Researcher: How does an antibody grip a site where greasy loop residues and exposed backbone sit beside lysines and an arginine? The target is UPF0235 protein KN64_06720 from Sulfurovaceae.

Target sequence: MFYSIEQENVTIFIKTQPMASKNEWCGCYGASAIKVRVSAPAVEGSANKELIVFIAKSFKVPKSSVMIESGKSSKLKKVTFPLSEKFQAFVKEMNNGECV

Starting Fv: VH: DVQLQESGPSLVKPSQTLSLTCSVTGDSISSRFWSWIRKFPGNRLEYMGYVFSDGSAYYNPSLKSRISITRDTSKNQYYLDLNSVTTEDTATYYCANGDGQYWGQGTLVTVSA VL: DIVLTQSPATLSVTPGNSVSLSCRASQSVYEDLHWYQQKSHESPRLLIKYATERLSGIPSRFSGSGSGTDFTLSINSVETEDFGMYFCQQISYSPATFGGGTKLEIK

In silico complex, binder last:
């Protein structure tokens, strides 16, 4: 499972792939992460900034509420943001967040 | 459809500045990131740097302060300036979009006295 | 910088036979590896992105595999139009780097 929810706060585990033509959610990466393609090179926070914007836009949450809790310099990141209806719909479409 | 075209001189003397233009059609340069790549004799490819959607740039450390990549969004063009060239800068220069799907035709630049 | 070592440097093959091209990275690049073809007097052509994803319009005889440090481009039943240079590229770390290439030539 690539996410958890506690007290209306989402924790999600992300593997980023840089240098993409567009930002996009790409299914599971391993058993416990979701892969995200980012339209930015892997340069000094450029990919992280783009990722934050993409999460905020995807789930209709404030950009300032999206926090990279660990993995700022890694492809594997732990990210938190407020629970939203958009996120609940998203995980339902993604096999309820289950990775096999 | 996205198209890129390099333009500039084919011959540059040592110690001068090599200046190239990439003209882009079919996409806005302000919405994406764009790159310069060169291919040396002997088939070695090198990324030189990128220009980002906000106009800032990243440069390959191997080029240090010799390189500048800029853009003009009103002309939908971005530029390469490489200072203090030597014969080792002789290469075919390409512009390309960020994901590498679209490349210009390439332009051979010879650095020779 | 991440070093990509391609082997062999040259592959001679009779059309109709199958080949595999190797790319080895100096450290893990996950799946963040592309394959390009470049024929004489042409620009590089992206064949495979992210190790395994064939671009639209690329023949199904091309396939990519591998992850981490070891990657393979396979060409099943080589055709005469496939001869040329092949480069791998990692995009996991900046600067993005290319392998030295494999020349595919007629036997």
């Amino acid at each position: 499972m690539f996410y958890s929810i506690e007290q209306e706060n989402v924790t999600i585990f992300i593997k980023t792939q840089p240098m993409a033509s567009k930002n996009e959610w790409c299914g599971c990466y391993g058993a416990s992460a979701i892969k995200v393609r980012v339209s930015a090179p892997a340069v000094e926070g450029s990919a992280n900034k783009e990722l934050i914007v993409f999460i905020a836009k995807s789930f209709k949450v404030p950009k300032s509420s999206v926090m990279i809790e660990s993995g700022k310099s890694s492809k594997l990141k732990k990210v938190t943001f407020p629970l939203s209806e958009k996120f609940q719909a998203f995980v339902k479409e993604m096999n309820n967040g289950e990775c096999v | 459809d996205v198209q890129l075209q390099e333009s500039g001189p084919s011959l540059v003397k040592p110690s001068q500045t090599l200046s190239l233009t990439c003209s882009v059609t079919g996409d806005s340069i302000s919405s994406r990131f764009w790159s310069w790549i060169r291919k040396f004799p002997g088939n070695r490819l090198e990324y030189m740097g990128y220009v980002f959607s906000d106009g800032s740039a990243y440069y390959n450390p191997s080029l240090k302060s010799r390189i500048s990549i800029t853009r003009d969004t009103s002309k939908n063009q971005y530029y390469l300036d490489l200072n203090s060239v030597t014969t080792e800068d002789t290469a075919t220069y390409y512009c390309a979009n960020g994901d590498g799907q679209y490349w210009g035709q390439g332009t051979l630049v010879t650095v020779s006295a | 910088d991440i070093v990509l070592t391609q082997s062999p440097a040259t592959l001679s093959v009779t059309p109709g036979n199958s080949v595999s091209l190797s790319c080895r990275a100096s450290q893990s690049v996950y799946e963040d590896l592309h394959w390009y073809q470049q024929k004489s007097h042409e620009s590089p052509r992206l064949l495979i992105k992210y190790a395994t994803e064939r671009l639209s319009g690329i023949p199904s005889r091309f396939s990519g595999s591998g992850s981490g440090t070891d990657f393979t481009l396979s060409i099943n039943s080589v055709e005469t139009e496939d001869f040329g240079m092949y480069f791998c590229q990692q995009i996991s770390y900046s600067p993005a780097t290319f392998g030295g290439g494999t020349k595919l030539e007629i036997k």

Modeller: It has to reconcile nonpolar packing with hydrogen bonds and charge. Every structure and binding outcome here is computed, not measured. HC and LC mark the binder's heavy and light chains, each numbered sequentially.

Researcher: For the first round, is LC p.Tyr30Asn + LC p.Asp32Lys likely to gain or lose affinity?

Modeller: Likely to lose a great deal, and no dependable pose emerges. In the starting design, LC Tyr30 lies against target Lys15 and Lys75, while LC Asp32 salt-bridges target Lys15 and hydrogen-bonds target Gln17. A lysine there plausibly turns attraction into repulsion, though the swaps aren't separated.

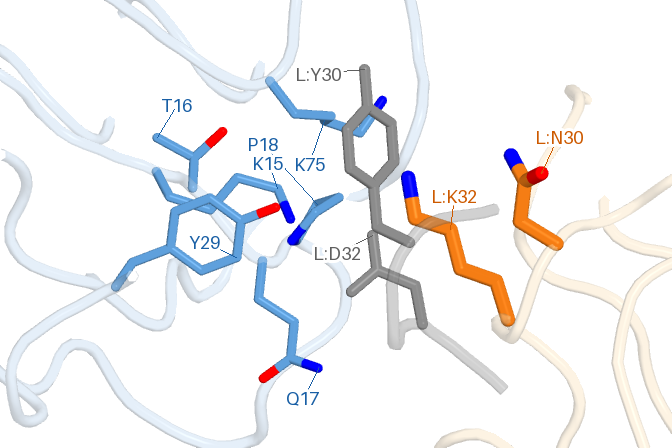
LC p.Tyr30Asn + LC p.Asp32Lys near target Lys15, Gln17 and Lys75, with old side chains gray, new ones orange and target residues blue. These views use one predicted model apiece and draw its polar contacts as dashes; some don't hold up in repeat predictions, and the text doesn't count them.

Researcher: Say whether HC p.Phe33Met + LC p.Glu53Lys + LC p.Ile91Leu raises binding.

Modeller: It doesn't; predicted binding falls sharply, with no reliable placement. Originally, HC Phe33 covers target Met19 and Ser39 through Pro41, LC Ile91 meets target Pro18 and Met19, and LC Glu53 pairs with target Arg37. Reversing that charge looks costly, especially with LC Lys49 already nearby, but any of the swaps could contribute.

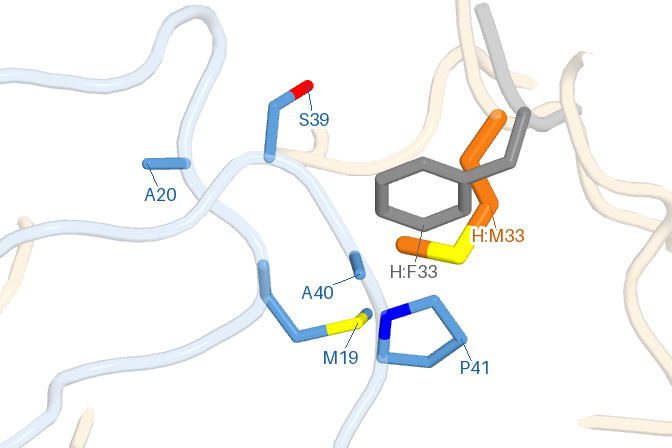
HC p.Phe33Met near target Met19 and Pro41, laid onto the earlier design's pose.

Researcher: Could HC p.Asp99Thr + LC p.Ile91Val boost affinity?

Modeller: No, binding likely stays level, so neither is kept. HC Thr99 touches target Ala20 and Ser21 as aspartate does, suggesting the charge is dispensable. The shorter LC Val91 loses target Pro18 but holds Met19, whose backbone gains a hydrogen bond from LC Tyr50.

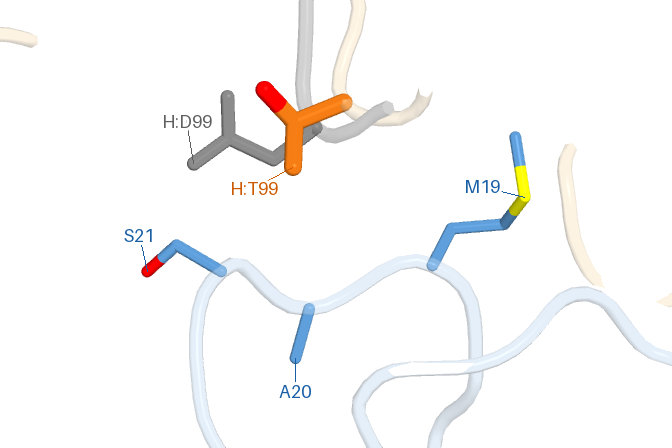
HC p.Asp99Thr beside target Met19, Ala20 and Ser21.

Researcher: In what direction, if any, would HC p.Phe52Trp + HC p.Asp99Ser move binding?

Modeller: It stays about put in the prediction, and the starting design remains the running best. The larger ring at HC 52 keeps target Pro41 and trades Val43 for Ala40 and Ser46. HC Ser99 retains only target Ser21, and packing on target Pro18 and Met19 thins elsewhere. Gains and losses may cancel.

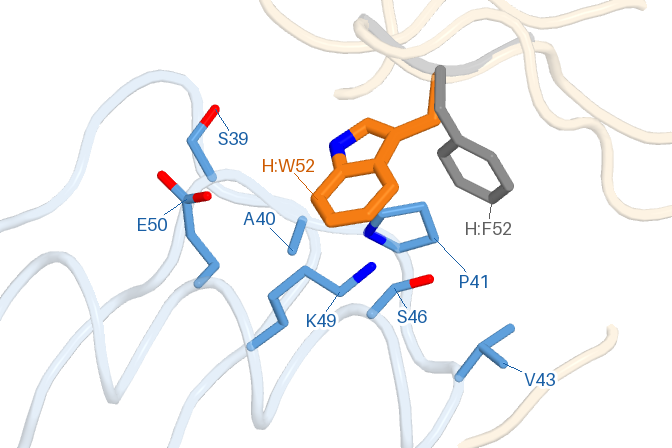
HC p.Phe52Trp near target Ala40, Pro41, Val43 and Ser46.

Researcher: Should HC p.Phe33Tyr + HC p.Phe52Asn + LC p.Ile91Thr be avoided?

Modeller: Yes, predicted binding drops steeply. HC Tyr33 hydrogen-bonds the target's Met19 backbone but leaves its Ser39 to Pro41 stretch. HC Asn52 gives up target Pro41 and Val43 and only grazes Ser46, while LC Thr91 loses target Pro18. Together, these more polar side chains seem to uncover too much greasy surface.

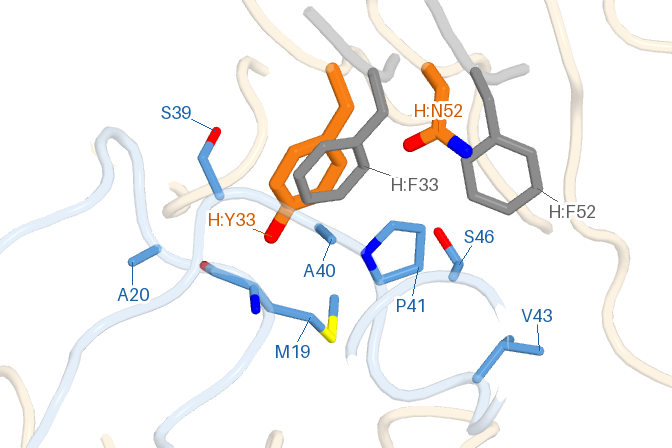
HC p.Phe33Tyr + HC p.Phe52Asn near target Met19, Pro41 and Val43.

Researcher: Would HC p.Asp99Tyr + LC p.Tyr50Glu bind better or worse than the running best?

Modeller: Worse, as modelled. HC Tyr99 adds contact with target Met19, and LC Glu50 forms salt bridges to target Lys35 and Arg37. But LC Tyr50's hydrogen bonds to the target's Pro18 and Ala20 backbone disappear, as does LC Asp32's bond to target Gln17. Salt bridges, competing with water, may not repay those losses.

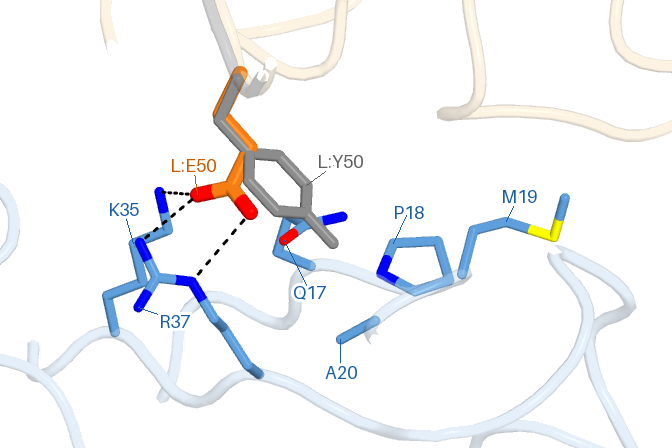
LC p.Tyr50Glu near target Pro18, Ala20, Lys35 and Arg37.

Researcher: Assess whether HC p.Gly98Ser + HC p.Asp99Asn + LC p.Tyr30Phe gains or loses affinity.

Modeller: It likely loses affinity. HC Ser98 merely brushes the target's Met19 loop, and HC Asn99 and LC Phe30 keep their predecessors' contacts. LC Glu31 loses its hydrogen bond to target Tyr29, but the contacts don't clearly explain the decline.

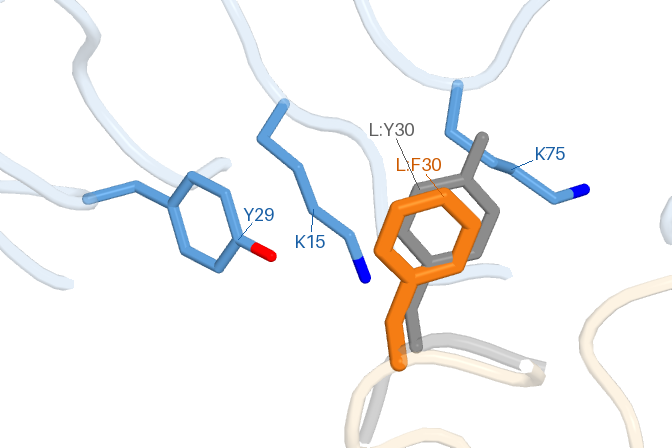
LC p.Tyr30Phe near target Lys15, Tyr29 and Lys75.

Researcher: Does HC p.Gly98Asn + LC p.Tyr30Gln + LC p.Asp32Leu raise binding?

Modeller: It doesn't; predicted binding plunges, and the pose is uncertain. HC Gly98 hardly reaches target Met19 to begin with. The LC swaps remove both the ring and the acid facing target Lys15, and leucine can form neither of aspartate's polar bonds. That is a plausible cause, though not isolated.

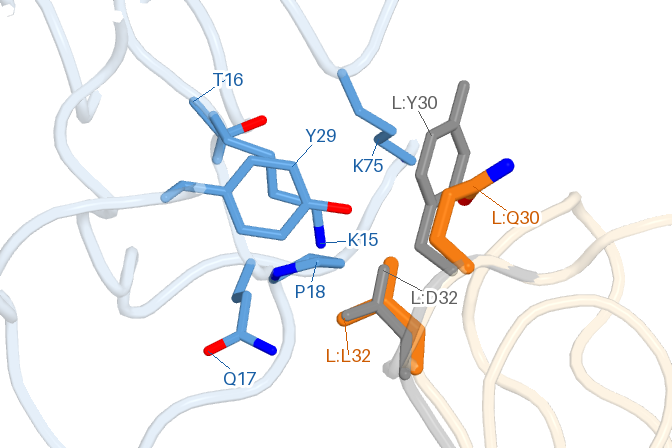
LC p.Tyr30Gln + LC p.Asp32Leu near target Lys15, Gln17 and Lys75, laid onto the earlier design's pose.

Researcher: Could HC p.Phe52Trp + LC p.Asp32Leu strengthen binding?

Modeller: No, it likely weakens it greatly, again without a trustworthy pose. HC Trp52 is tolerated alongside HC Ser99, so suspicion falls on losing LC Asp32's hold on target Lys15 and Gln17.

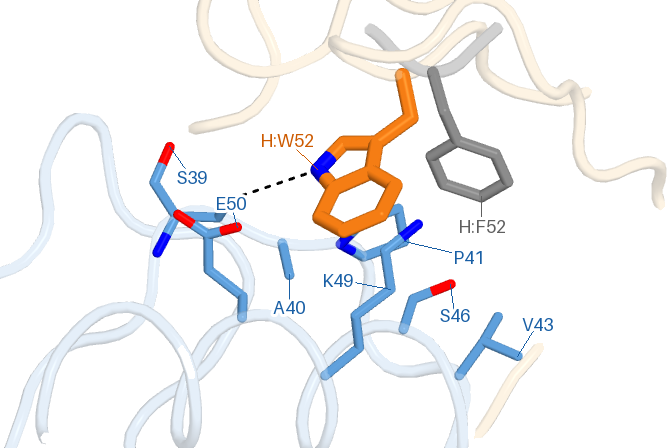
HC p.Phe52Trp near target Ala40, Pro41 and Val43.

Researcher: Which way, if any, would LC p.Ser94Gly move binding?

Modeller: Upward, by prediction, making it the running best. LC Ser94 hydrogen-bonds the backbone of target Ala42; glycine makes that link through its own backbone, and HC Tyr58 gains contact with target Glu44. Dropping the side chain may let the loops settle together more comfortably.

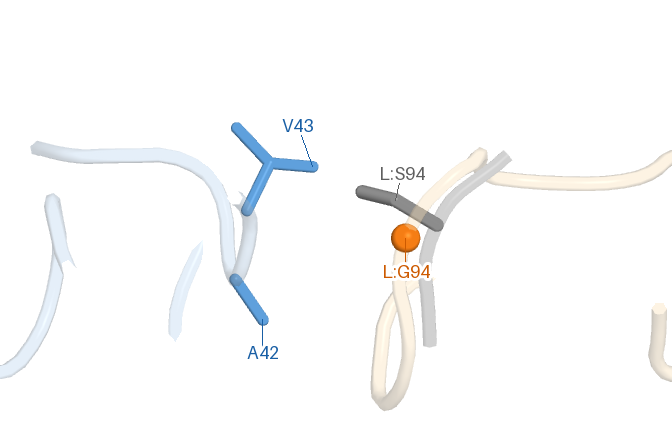
LC p.Ser94Gly beside target Ala42 and Val43.

Researcher: Should HC p.Phe33Ser + LC p.Asp32Leu + LC p.Ser92Leu be avoided?

Modeller: Yes, expected binding drops heavily, and no convincing complex forms. The ring over target Met19 and Pro41 goes, along with the acid at target Lys15. LC Ser92 bonds to target Lys75 through its backbone, which leucine could in principle preserve. Blame can't be divided among them.

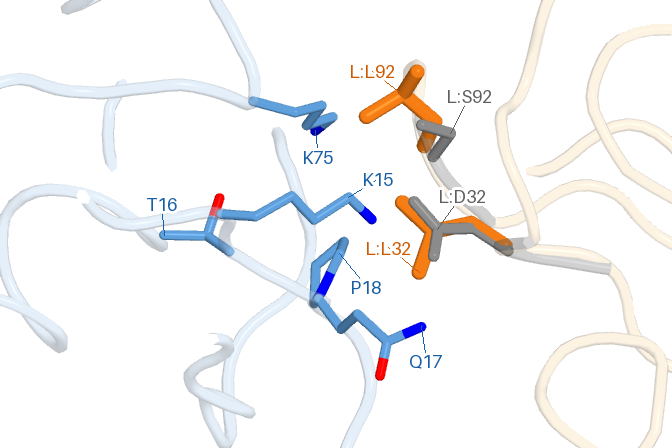
LC p.Asp32Leu + LC p.Ser92Leu near target Lys15, Gln17 and Lys75, laid onto the earlier design's pose.

Researcher: Would HC p.Tyr50Trp bind better or worse than the running best?

Modeller: Worse, the prediction says. HC Tyr50 rests on target Met19 and Pro41, whereas tryptophan shifts to Pro41 and Val43. HC Tyr58 loses target Glu44 and LC Ile91 loses target Pro18. Among these particular neighbours, the bulkier ring seems to disturb the fit.

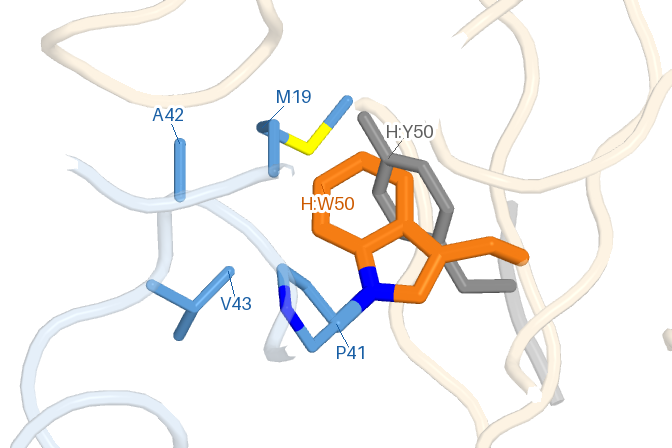
HC p.Tyr50Trp near target Met19, Pro41 and Val43.

Researcher: Is LC p.Ile91Val + LC p.Pro95Phe likely to gain or lose affinity?

Modeller: Likely to gain, so both join LC Gly94 in the running best. LC Val91 again holds target Met19 without Pro18. LC Pro95 has no lasting target contact, but phenylalanine reaches target Val43. Since the valine appears earlier in a neutral pair, this new hydrophobic contact is the likelier contributor, though it isn't tested alone.

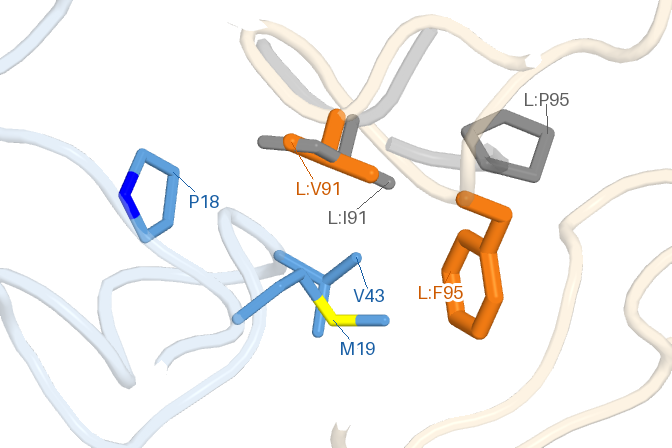
LC p.Ile91Val + LC p.Pro95Phe near target Pro18, Met19 and Val43.

Researcher: Say whether HC p.Asp99Leu + LC p.Tyr50His raises binding.

Modeller: It doesn't; modelled binding falls a long way. HC Leu99 extends from target Ser21 to Met19 and Ala20. LC His50 keeps the hydrogen bond to target Pro18 but loses the one to Ala20 and the packing on Arg37, while LC Glu31 leaves target Tyr29. Histidine may be too short for tyrosine's job, although both LC 50 replacements come with a bulkier HC 99.

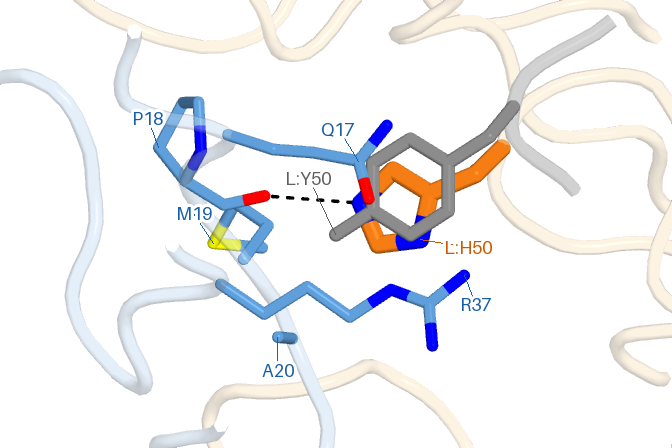
LC p.Tyr50His near target Gln17, Pro18, Ala20 and Arg37.

Researcher: Could HC p.Phe33Tyr + HC p.Tyr50Trp + HC p.Phe52Met boost affinity?

Modeller: Yes, it likely does, and all are kept. HC Tyr33 retains target Ser39 through Pro41 and trades packing on Met19 for a hydrogen bond to the Ala20 backbone. HC Trp50 drops target Val43 but holds Met19 and Pro41, HC Met52 adds target Pro41 to Ala40, and HC Tyr47 now meets target Met19. HC Tyr33 and Trp50 each appear in earlier, poorer variants, so context seems to matter. Perhaps flexible methionine accommodates the larger rings, or LC Phe95 helps by covering target Val43.

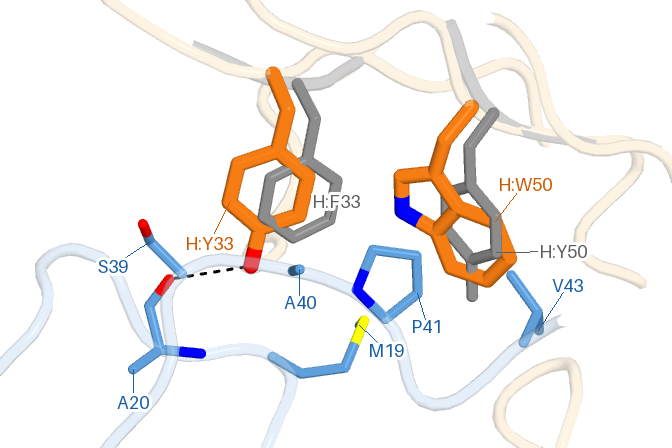
HC p.Phe33Tyr + HC p.Tyr50Trp near target Met19, Ala20 and Pro41.

Researcher: Which design comes out best overall?

Modeller: That one, with a confident modelled interface and far better predicted binding than the start. It carries HC p.Phe33Tyr + HC p.Tyr50Trp + HC p.Phe52Met + LC p.Ile91Val + LC p.Ser94Gly + LC p.Pro95Phe.

Final sequence: VH: DVQLQESGPSLVKPSQTLSLTCSVTGDSISSRYWSWIRKFPGNRLEYMGWVMSDGSAYYNPSLKSRISITRDTSKNQYYLDLNSVTTEDTATYYCANGDGQYWGQGTLVTVSA VL: DIVLTQSPATLSVTPGNSVSLSCRASQSVYEDLHWYQQKSHESPRLLIKYATERLSGIPSRFSGSGSGTDFTLSINSVETEDFGMYFCQQVSYGFATFGGGTKLEIK

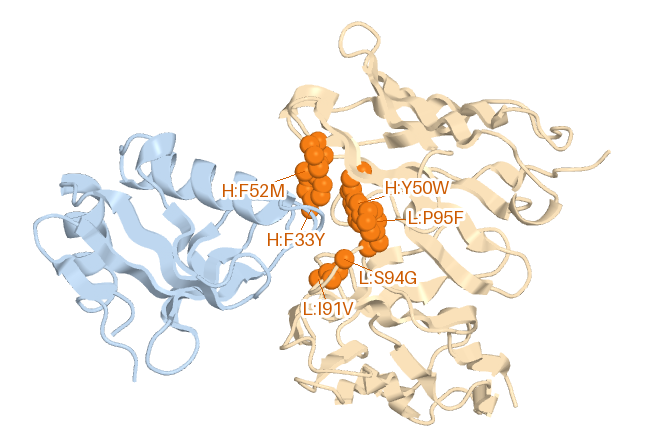
The whole final complex, with the target pale blue, the binder pale orange and side chains that differ from the start as orange spheres.

Researcher: So what does this target want from a binder?

Modeller: The predictions favor aromatic and nonpolar cover over target Met19, Pro41 and Val43, supplied by HC Tyr33, Trp50 and Met52 as a set, with LC Val91 and Phe95. They favor glycine at LC 94 against target Ala42, and tyrosine at LC 50 to reach the target's Pro18 and Ala20 backbone.

The target's basic residues appear to want acids: LC Asp32 for Lys15 above all, LC Glu53 for Arg37, and HC Asp54, which pairs with target Lys49 in the final model. LC Tyr30 stays against target Lys15 and Lys75, while HC 99 seems to tolerate serine or threonine.

Judging mostly from combined swaps, the predictions disfavor removing or reversing those LC acids, putting small polar side chains over the greasy patch, and enlarging HC 50 without adjusting its neighbours.